Target, protein ApaG: MINSPRVCIQVQSVYIEAQSSPDDERYVFAYTVTIRNLGRAPVQLLGRYWLITNGHGRETEVQGEGVVGVQPRIAPGEEYQYTSGAVIETPLGTMQGHYEMIDENGDAFTIDIPVFRLAVPTLIH

Starting nanobody: QLQLVESGGGLVQAGGSMRLSCAASRNTELVEVGWHRQAPGKQRELVAKILLTNPSYADSVKGRFTISRDNTKNTVYLQMNSLKVEDTAVYYCAARDLLTDDLYWGQGTQVTVSS

Predicted starting complex, target first:
């Protein structure tokens, strides 16, 4: 058995006030994902799955091929970074999911995306 | 429908300067805007982009080109200084919609740097 691919996921999110409308219950966030290949062999991202949960507990699933229109191949020691967006109906929510990947042998595996918060910044009173 | 219109290209002598403009047709908040170029017989390459508020540049143009954005005019600028003959290309404005991930391209503007 060859060792499992080592892939690290980091996510940062930011509230996009200019595209949001709280009066219409529309809160837009950008999230930037960094996918780092810590292994010895190349990997390729094929697909994504997202579970988006708003502040009322309502879940939305997103599944698709690639990210931002590409299926990046990530060489050993390299990273791929992209930014995309989500809209939720509440000022607070979460995202989590996984990427569908293939290793150097063409064997499929998944990499979990740890849950992260979507939050309108707290204003100091 | 987002439309991108480039302007400001033309002929310039090596060592000279030129500013390109890219006007967007809608008041859409675009998370990633930038400039690509394609020289004859070569693949289109990224020149500079702004991701959110963070600019970045291809190594070949660092220190010579500056990207900036005026959100009140829905316009992205590329200031090109110390131009070289190898900067000759068609320059394309590009923008990506945050929510749909759709990539929009302008029609391109020719920049020709003469020796």
């Amino acid at each position: 058995m060859i060792n499992s691919p080592r892939v690290c996921i980091q996510v940062q999110s930011v509230y996009i006030e200019a595209q949001s409308s709280p009066d219409d219950e529309r809160y837009v966030f950008a999230y930037t994902v960094t996918i780092r290949n810590l292994g010895r062999a190349p990997v390729q991202l094929l697909g994504r799955y997202w579970l988006i949960t708003n502040g009322h507990g309502r879940e939305t699933e997103v599944q698709g091929e690639g990210v931002v229109g590409v299926q990046p191949r990530i060489a050993p020691g390299e990273e791929y970074q992209y930014t995309s967006g989500a809209v939720i109906e509440t000022p607070l929510g979460t995202m989590q999911g996984h990427y569908e990947m293939i290793d150097e042998n063409g064997d499929a595996f998944t990499i979990d995306i740890p849950v992260f918060r979507l939050a309108v910044p707290t204003l100091i009173h | 429908q987002l439309q991108l219109v480039e302007s400001g290209g033309g002929l310039v002598q090596a060592g000279g300067s030129m500013r390109l403009s890219c006007a967007a047709s809608r008041n859409t908040e675009l998370v990633e805007v930038g400039w690509h170029r394609q020289a004859p017989g070569k693949q289109r390459e990224l020149v500079a982009k702004i991701l959110l508020t963070n600019p970045s540049y291809a190594d070949s143009v660092k220190g010579r080109f500056t990207i900036s954005r005026d959100n009140t005019k829905n316009t992205v600028y590329l200031q090109m200084n110390s131009l070289k003959v190898e900067d000759t290309a068609v320059y394309y404005c590009a923008a990506r919609d945050l929510l749909t991930d759709d990539l929009y391209w302008g029609q391109g503007t020719q920049v020709t740097v003469s020796s």

The site lies mostly on ApaG's β-strands. In the nanobody's CDR3, L98 rests against target A30, S84 and G85, hydrogen-bonding through its backbone to the last two. L99 lies on target G85 and A86, while D101 touches target V68 and hydrogen-bonds to target S84. In CDR2, L51 meets target T83, and L52 covers target V14 and A30.

Residues belong to the nanobody unless marked as the target's, and numbering runs sequentially along each chain. All structures and outcomes here are computed, not measured.

## Candidate 1

How does E29→H + L51→T compare with the start?

Prediction: It ranks about the same. H29 hydrogen-bonds to target Q19, which glutamate only grazed, but T51 loses target T83. E32 and L52 pick up that threonine, while L99 leaves target A86. Gains and losses may cancel, and the start is kept.

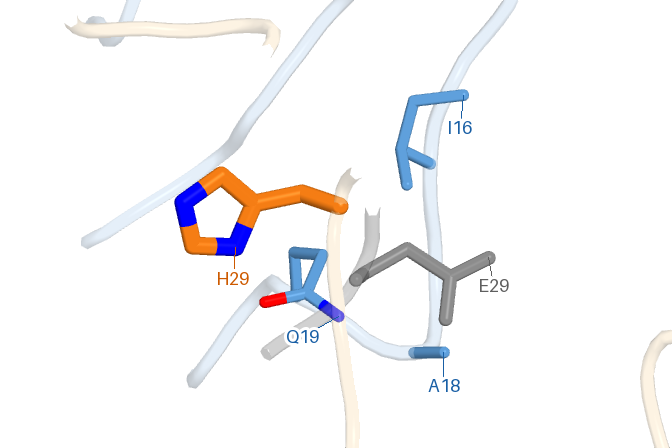
E29→H near target I16, A18 and Q19, with the old side chain gray, the new orange and target residues blue. Throughout, dashed lines are the polar contacts of just the one model drawn; the discussion ignores those that don't recur across predictions.

## Candidate 2

What does L99→E do?

Prediction: It ranks lower, with no reliable placement on the target. Leucine covered target G85 and A86, which probably offer a carboxylate little compensation for shedding water.

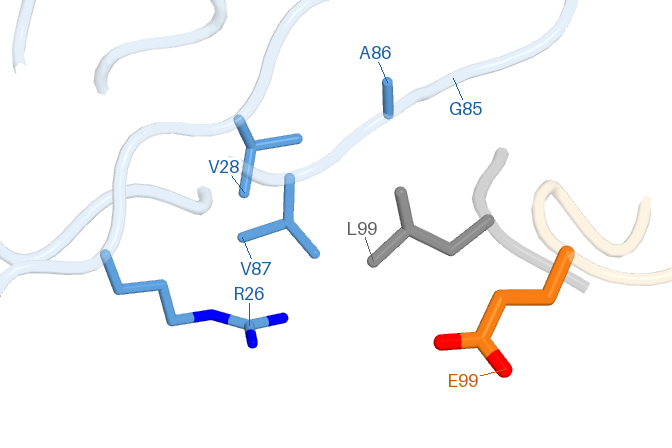
L99→E laid onto the earlier pose, near target G85, A86 and V87.

## Candidate 3

How does L99→M + D101→N fare?

Prediction: The pair is predicted to bind more weakly, and its position is uncertain. Methionine is more flexible than the leucine on target G85, and asparagine removes the charge beside target S84. Either could be responsible.

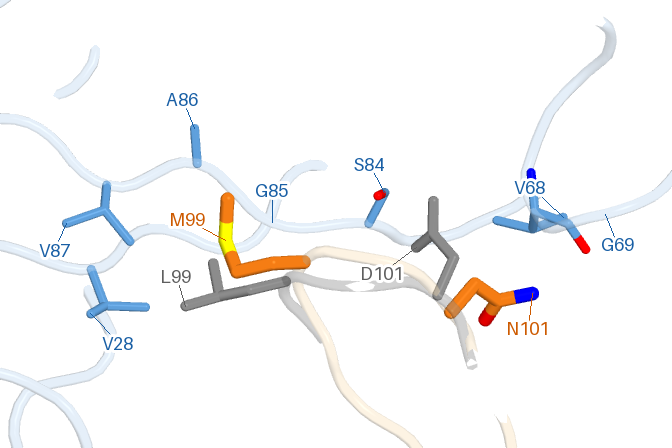
L99→M + D101→N near target V68, S84, G85 and A86.

## Candidate 4

What follows from V31→T + L98→T?

Prediction: It ranks lower, without a dependable pose. V31 had no stable contact, so suspicion falls on the shorter, polar side chain replacing L98 against target A30, though neither substitution is isolated.

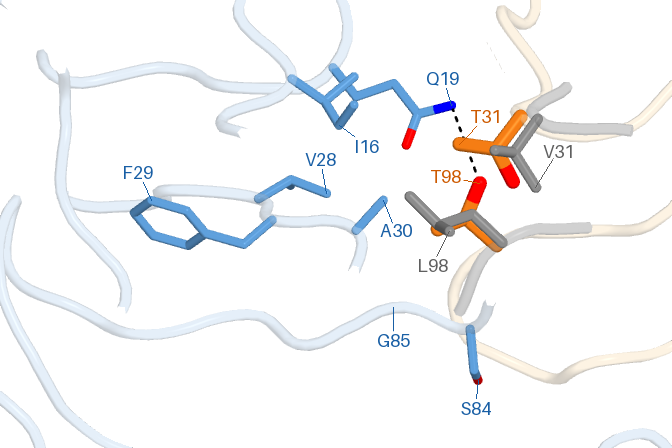
V31→T + L98→T near target A30, S84 and G85.

## Candidate 5

Where does E29→Q + L30→Y + R96→S rank?

Prediction: Far lower, with no clear binding mode. E29 only brushed target Q19, R96 grazed target V68, and L30 made no lasting contact, so the contacts do not explain the drop.

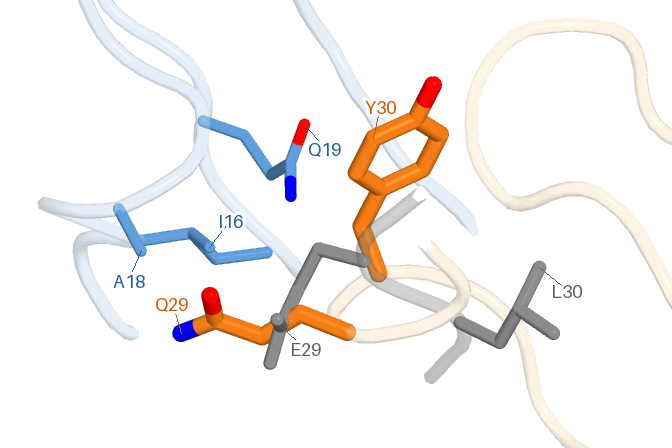
E29→Q + L30→Y near target I16, A18 and Q19.

## Candidate 6

What is the effect of N54→S + R96→Y?

Prediction: It is predicted to bind far more weakly and cannot be placed reliably. N54 had no steady target partner. Arginine is lost again, hinting that its charge or reach matters beyond its faint contact with target V68.

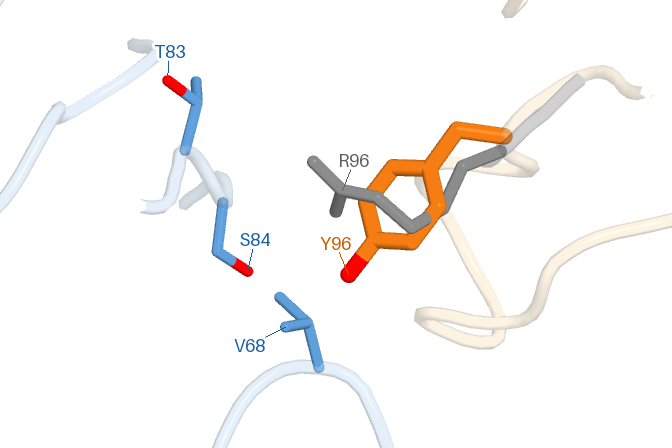
R96→Y laid onto the earlier pose, near target V68, T83 and S84.

## Candidate 7

How does L51→G + R96→Y + L98→I compare?

Prediction: It ranks far lower, its pose unresolved. Glycine removes the side chain on target T83, isoleucine reshapes the one on target A30, and R96 is again absent. Their effects cannot be separated.

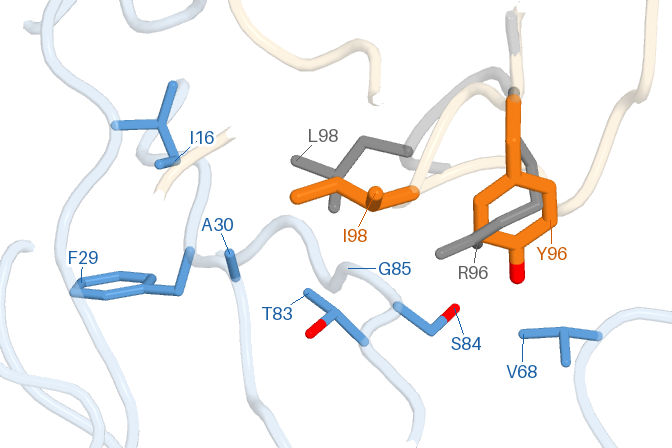
R96→Y + L98→I laid onto the earlier pose, near target A30, V68 and S84.

## Candidate 8

What happens with D101→H?

Prediction: It ranks higher and becomes the best design so far. Like aspartate, histidine touches target V68 and hydrogen-bonds to target S84, so a negative charge seems unnecessary here. Elsewhere, E29 gains target I16 and L51 gains target Y82, which may contribute.

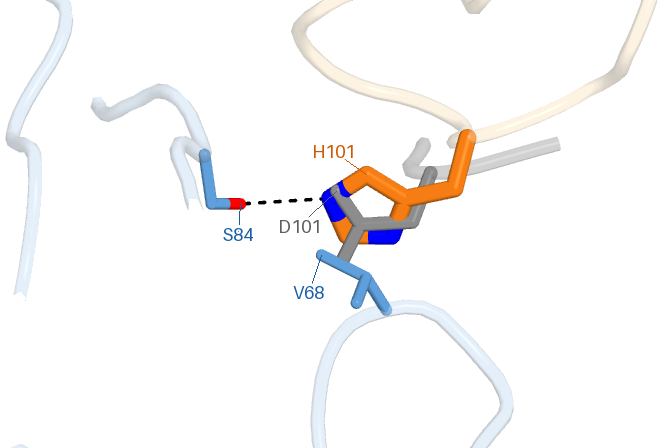
D101→H beside target V68 and S84.

## Candidate 9

With H101 in place, how does L51→V + L52→I + L98→A fare?

Prediction: It ranks far lower, with no trustworthy pose. The three leucines covered target residues including V14, A30, T83 and G85. Trimming L98 to a methyl side chain plausibly costs most, but is not tested alone.

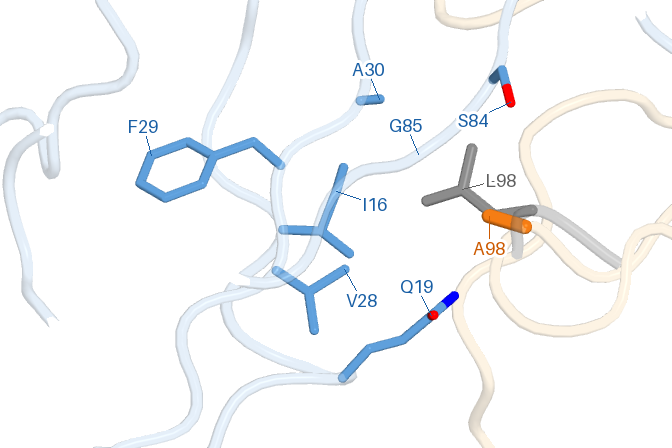
L98→A laid onto the earlier pose, near target A30, S84 and G85.

## Candidate 10

What does E29→A + L51→V + H101→D do?

Prediction: It is predicted to bind more tightly, and all three substitutions carry forward. Position 29 moves from target I16 to target Q19, forming a backbone hydrogen bond that a small side chain may ease. V51 only skims target T83, and D101 keeps histidine's partners.

V31 gains target T83, R96 settles against target V68, and L98's backbone bonds to target S84, while L52 loses target V14. No single substitution can take the credit.

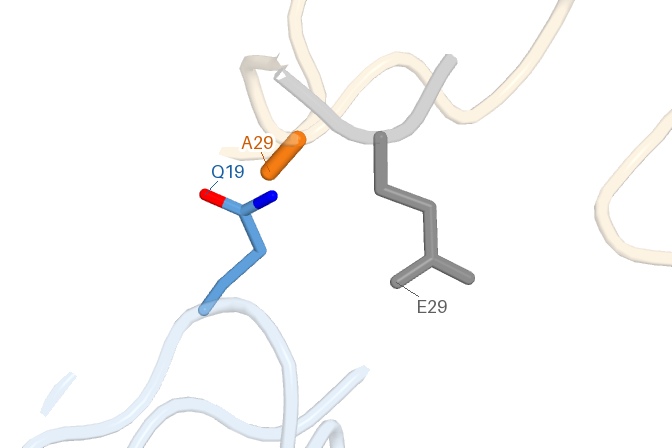
E29→A beside target Q19, with the old binder laid onto the new pose.

## Candidate 11

How does L98→I alone compare?

Prediction: The ranking is essentially unchanged, so leucine stays. Isoleucine preserves the backbone hydrogen bonds and the packing on target A30, S84 and G85, suggesting that a similar aliphatic group fits. Nearby contacts shuffle, with L52 trading target A30 for target V14.

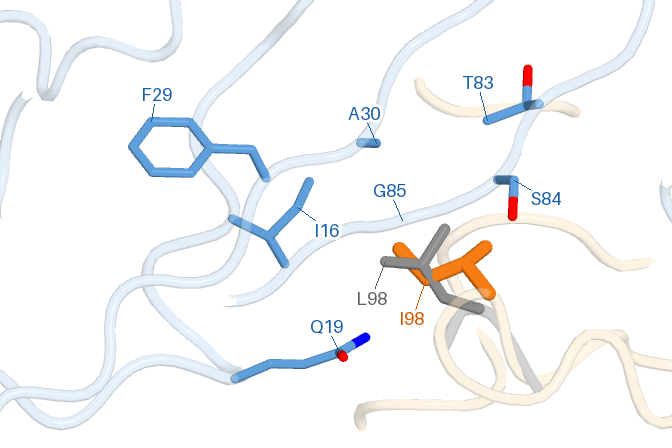
L98→I near target A30, T83, S84 and G85.

## Candidate 12

Where does V31→A + D101→E rank?

Prediction: Higher, making it the best design so far. A31 still touches target T83. E101 keeps aspartate's contacts, adds packing against target S84, and hydrogen-bonds to the backbone of target V68. Glutamate's extra methylene probably supplies the reach, although alanine may also help.

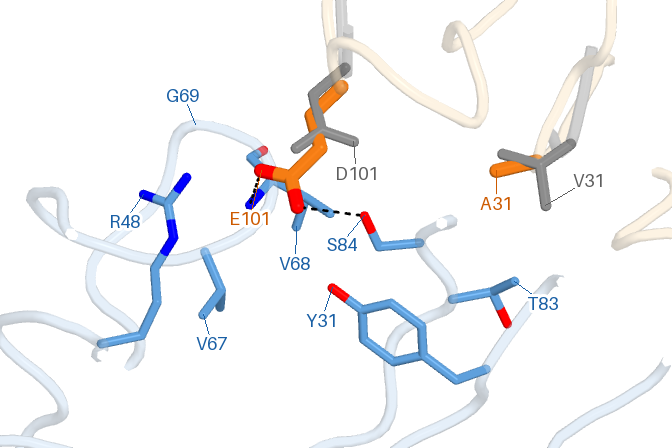
V31→A + D101→E near target R48, V68, T83 and S84.

## Candidate 13

What follows from L98→G?

Prediction: The design is predicted to bind far more weakly, and its placement becomes uncertain. Glycine has no side chain to lay against target A30, and its flexibility may loosen the backbone pairing with target G85.

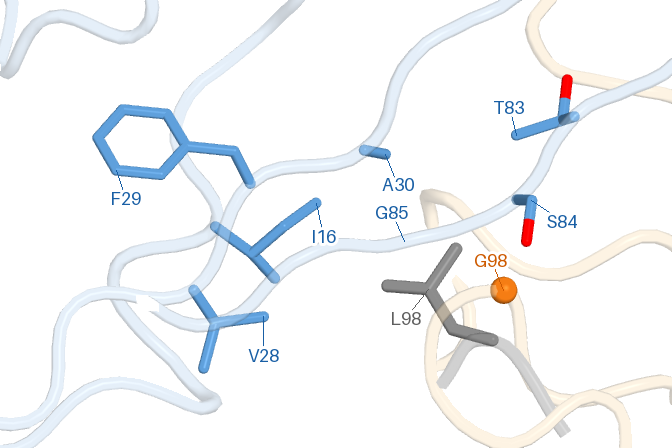
L98→G near target A30, S84 and G85.

## Candidate 14

How does L52→M + R96→L + L98→Q fare?

Prediction: It ranks far lower, lacking a settled pose. Leucine's side chain cannot hydrogen-bond, so R96's bond to the backbone of target V68 is probably lost. Glutamine makes a hydrophobic contact polar, and methionine alters the side chain on target A30 and T83. All three may contribute.

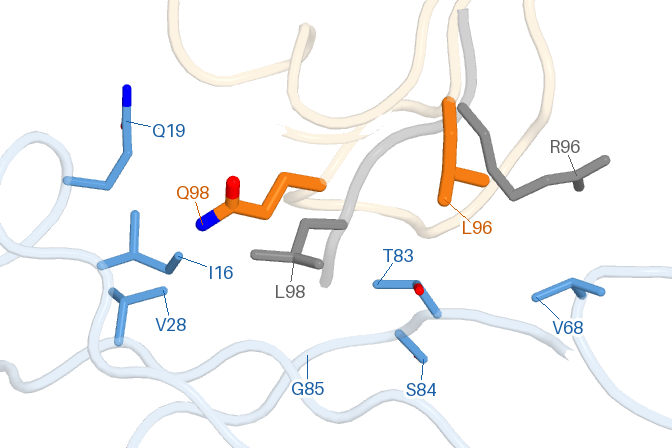
R96→L + L98→Q laid onto the earlier pose, near target V68, S84 and G85.

## Candidate 15

What does L52→M do by itself?

Prediction: It ranks lower. Methionine meets target A30 and T83 just as leucine did, so the contacts leave the loss unexplained. Its more flexible chain may cost more to hold in place.

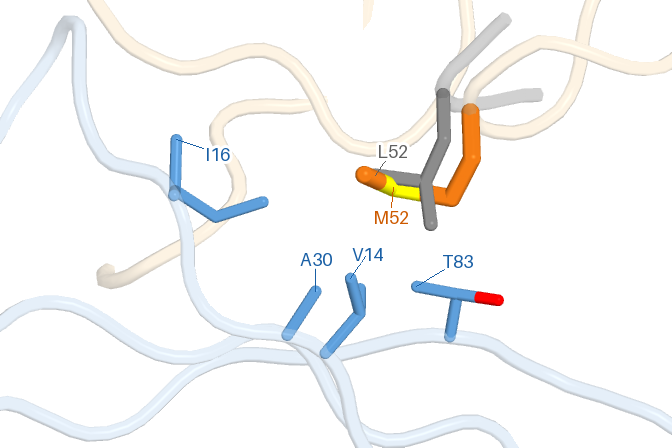
L52→M near target V14, I16, A30 and T83.

## Candidate 16

What is the effect of L52→W?

Prediction: This candidate is predicted to bind far more weakly. Tryptophan keeps leucine's partners and adds target V14 and I16, while V51 and N54 reach target Q81. However, N27 and A29 lose their hydrogen bonds to target Q19, and L99 leaves target A86. The bulky ring appears to shift the nanobody away from useful contacts.

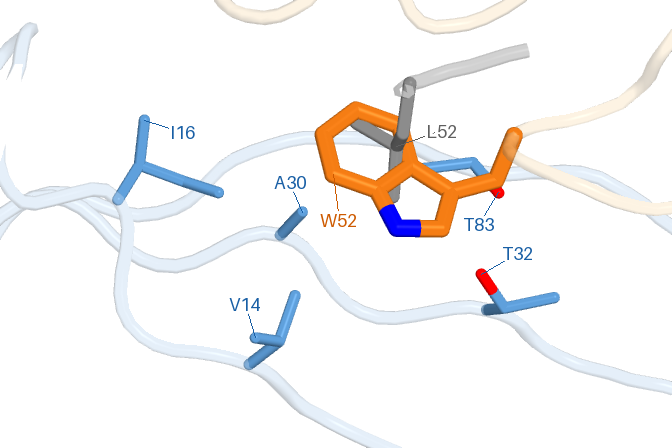
L52→W near target V14, I16, A30 and T83.

## Candidate 17

How does N27→S + A29→H + A31→H compare?

Prediction: It ranks lower. Positions 27 and 29 both release target Q19. H31 leaves target T83 to hydrogen-bond with that glutamine, as does T28's backbone, and V51 gains target T83. These replacements apparently fall short of the earlier arrangement.

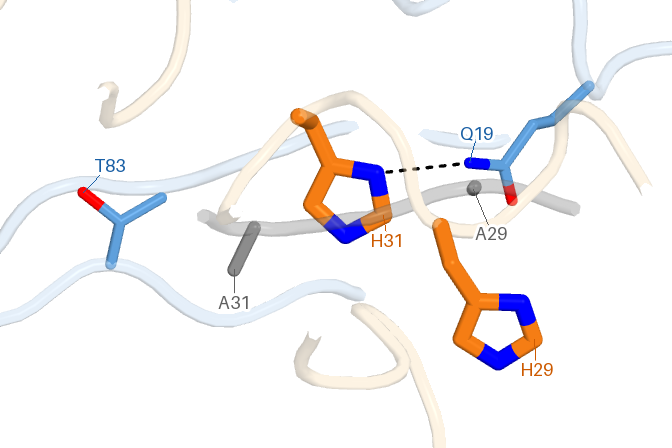
A29→H + A31→H near target Q19 and T83.

## Candidate 18

Where does N27→H + L98→I rank?

Prediction: Far lower. H27 keeps a hydrogen bond to target Q19 and also leans on it, while I98 retains leucine's interactions, so the contacts offer no explanation. Isoleucine was neutral earlier, which points toward histidine, but the surrounding sequence has since changed.

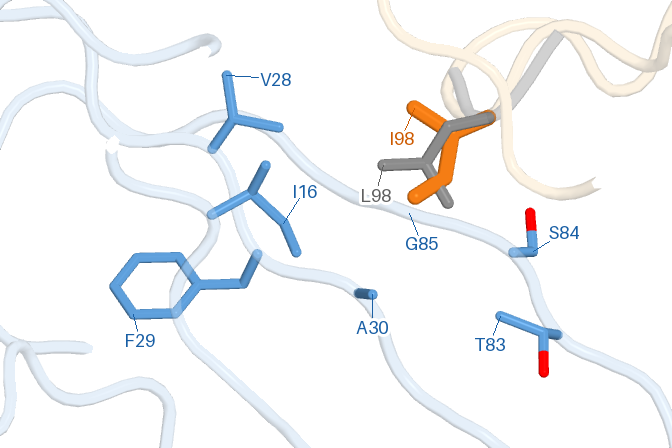
L98→I near target A30, S84 and G85.

## The best design overall

Candidate 12 ranks far higher than the start and has a confidently predicted interface. It carries E29→A + V31→A + L51→V + D101→E.

Its sequence: QLQLVESGGGLVQAGGSMRLSCAASRNTALAEVGWHRQAPGKQRELVAKIVLTNPSYADSVKGRFTISRDNTKNTVYLQMNSLKVEDTAVYYCAARDLLTEDLYWGQGTQVTVSS

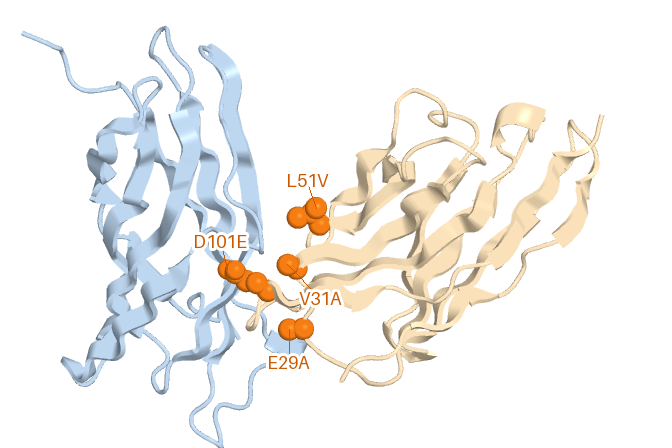
The final complex, with the target pale blue, the binder pale orange and side chains that differ from the start as orange spheres.

## What ApaG wants from a binder

The predictions favor a CDR3 that pairs its backbone with target G85 and lays aliphatic side chains along the strands. Leucine suits position 98, isoleucine is tolerated in one setting, and every candidate with a small or polar residue there ranks lower. Position 99 favors leucine over glutamate against target G85, A86 and V87. At 52, leucine fits target A30 and T83 better than methionine and far better than tryptophan.

Around this core, the predictions favor long polar side chains: R96 and E101 reach the backbone of target V68, and E101 also bonds to target S84. Every candidate lacking R96 ranks far lower, though each carries other substitutions. In CDR1, the favored combination holds target Q19 through N27 and the backbone of A29, with a small A31 on target T83.

The predictions argue against shrinking the core leucines, putting a charge at 99, or adding bulk that gains contacts at the expense of existing hydrogen bonds.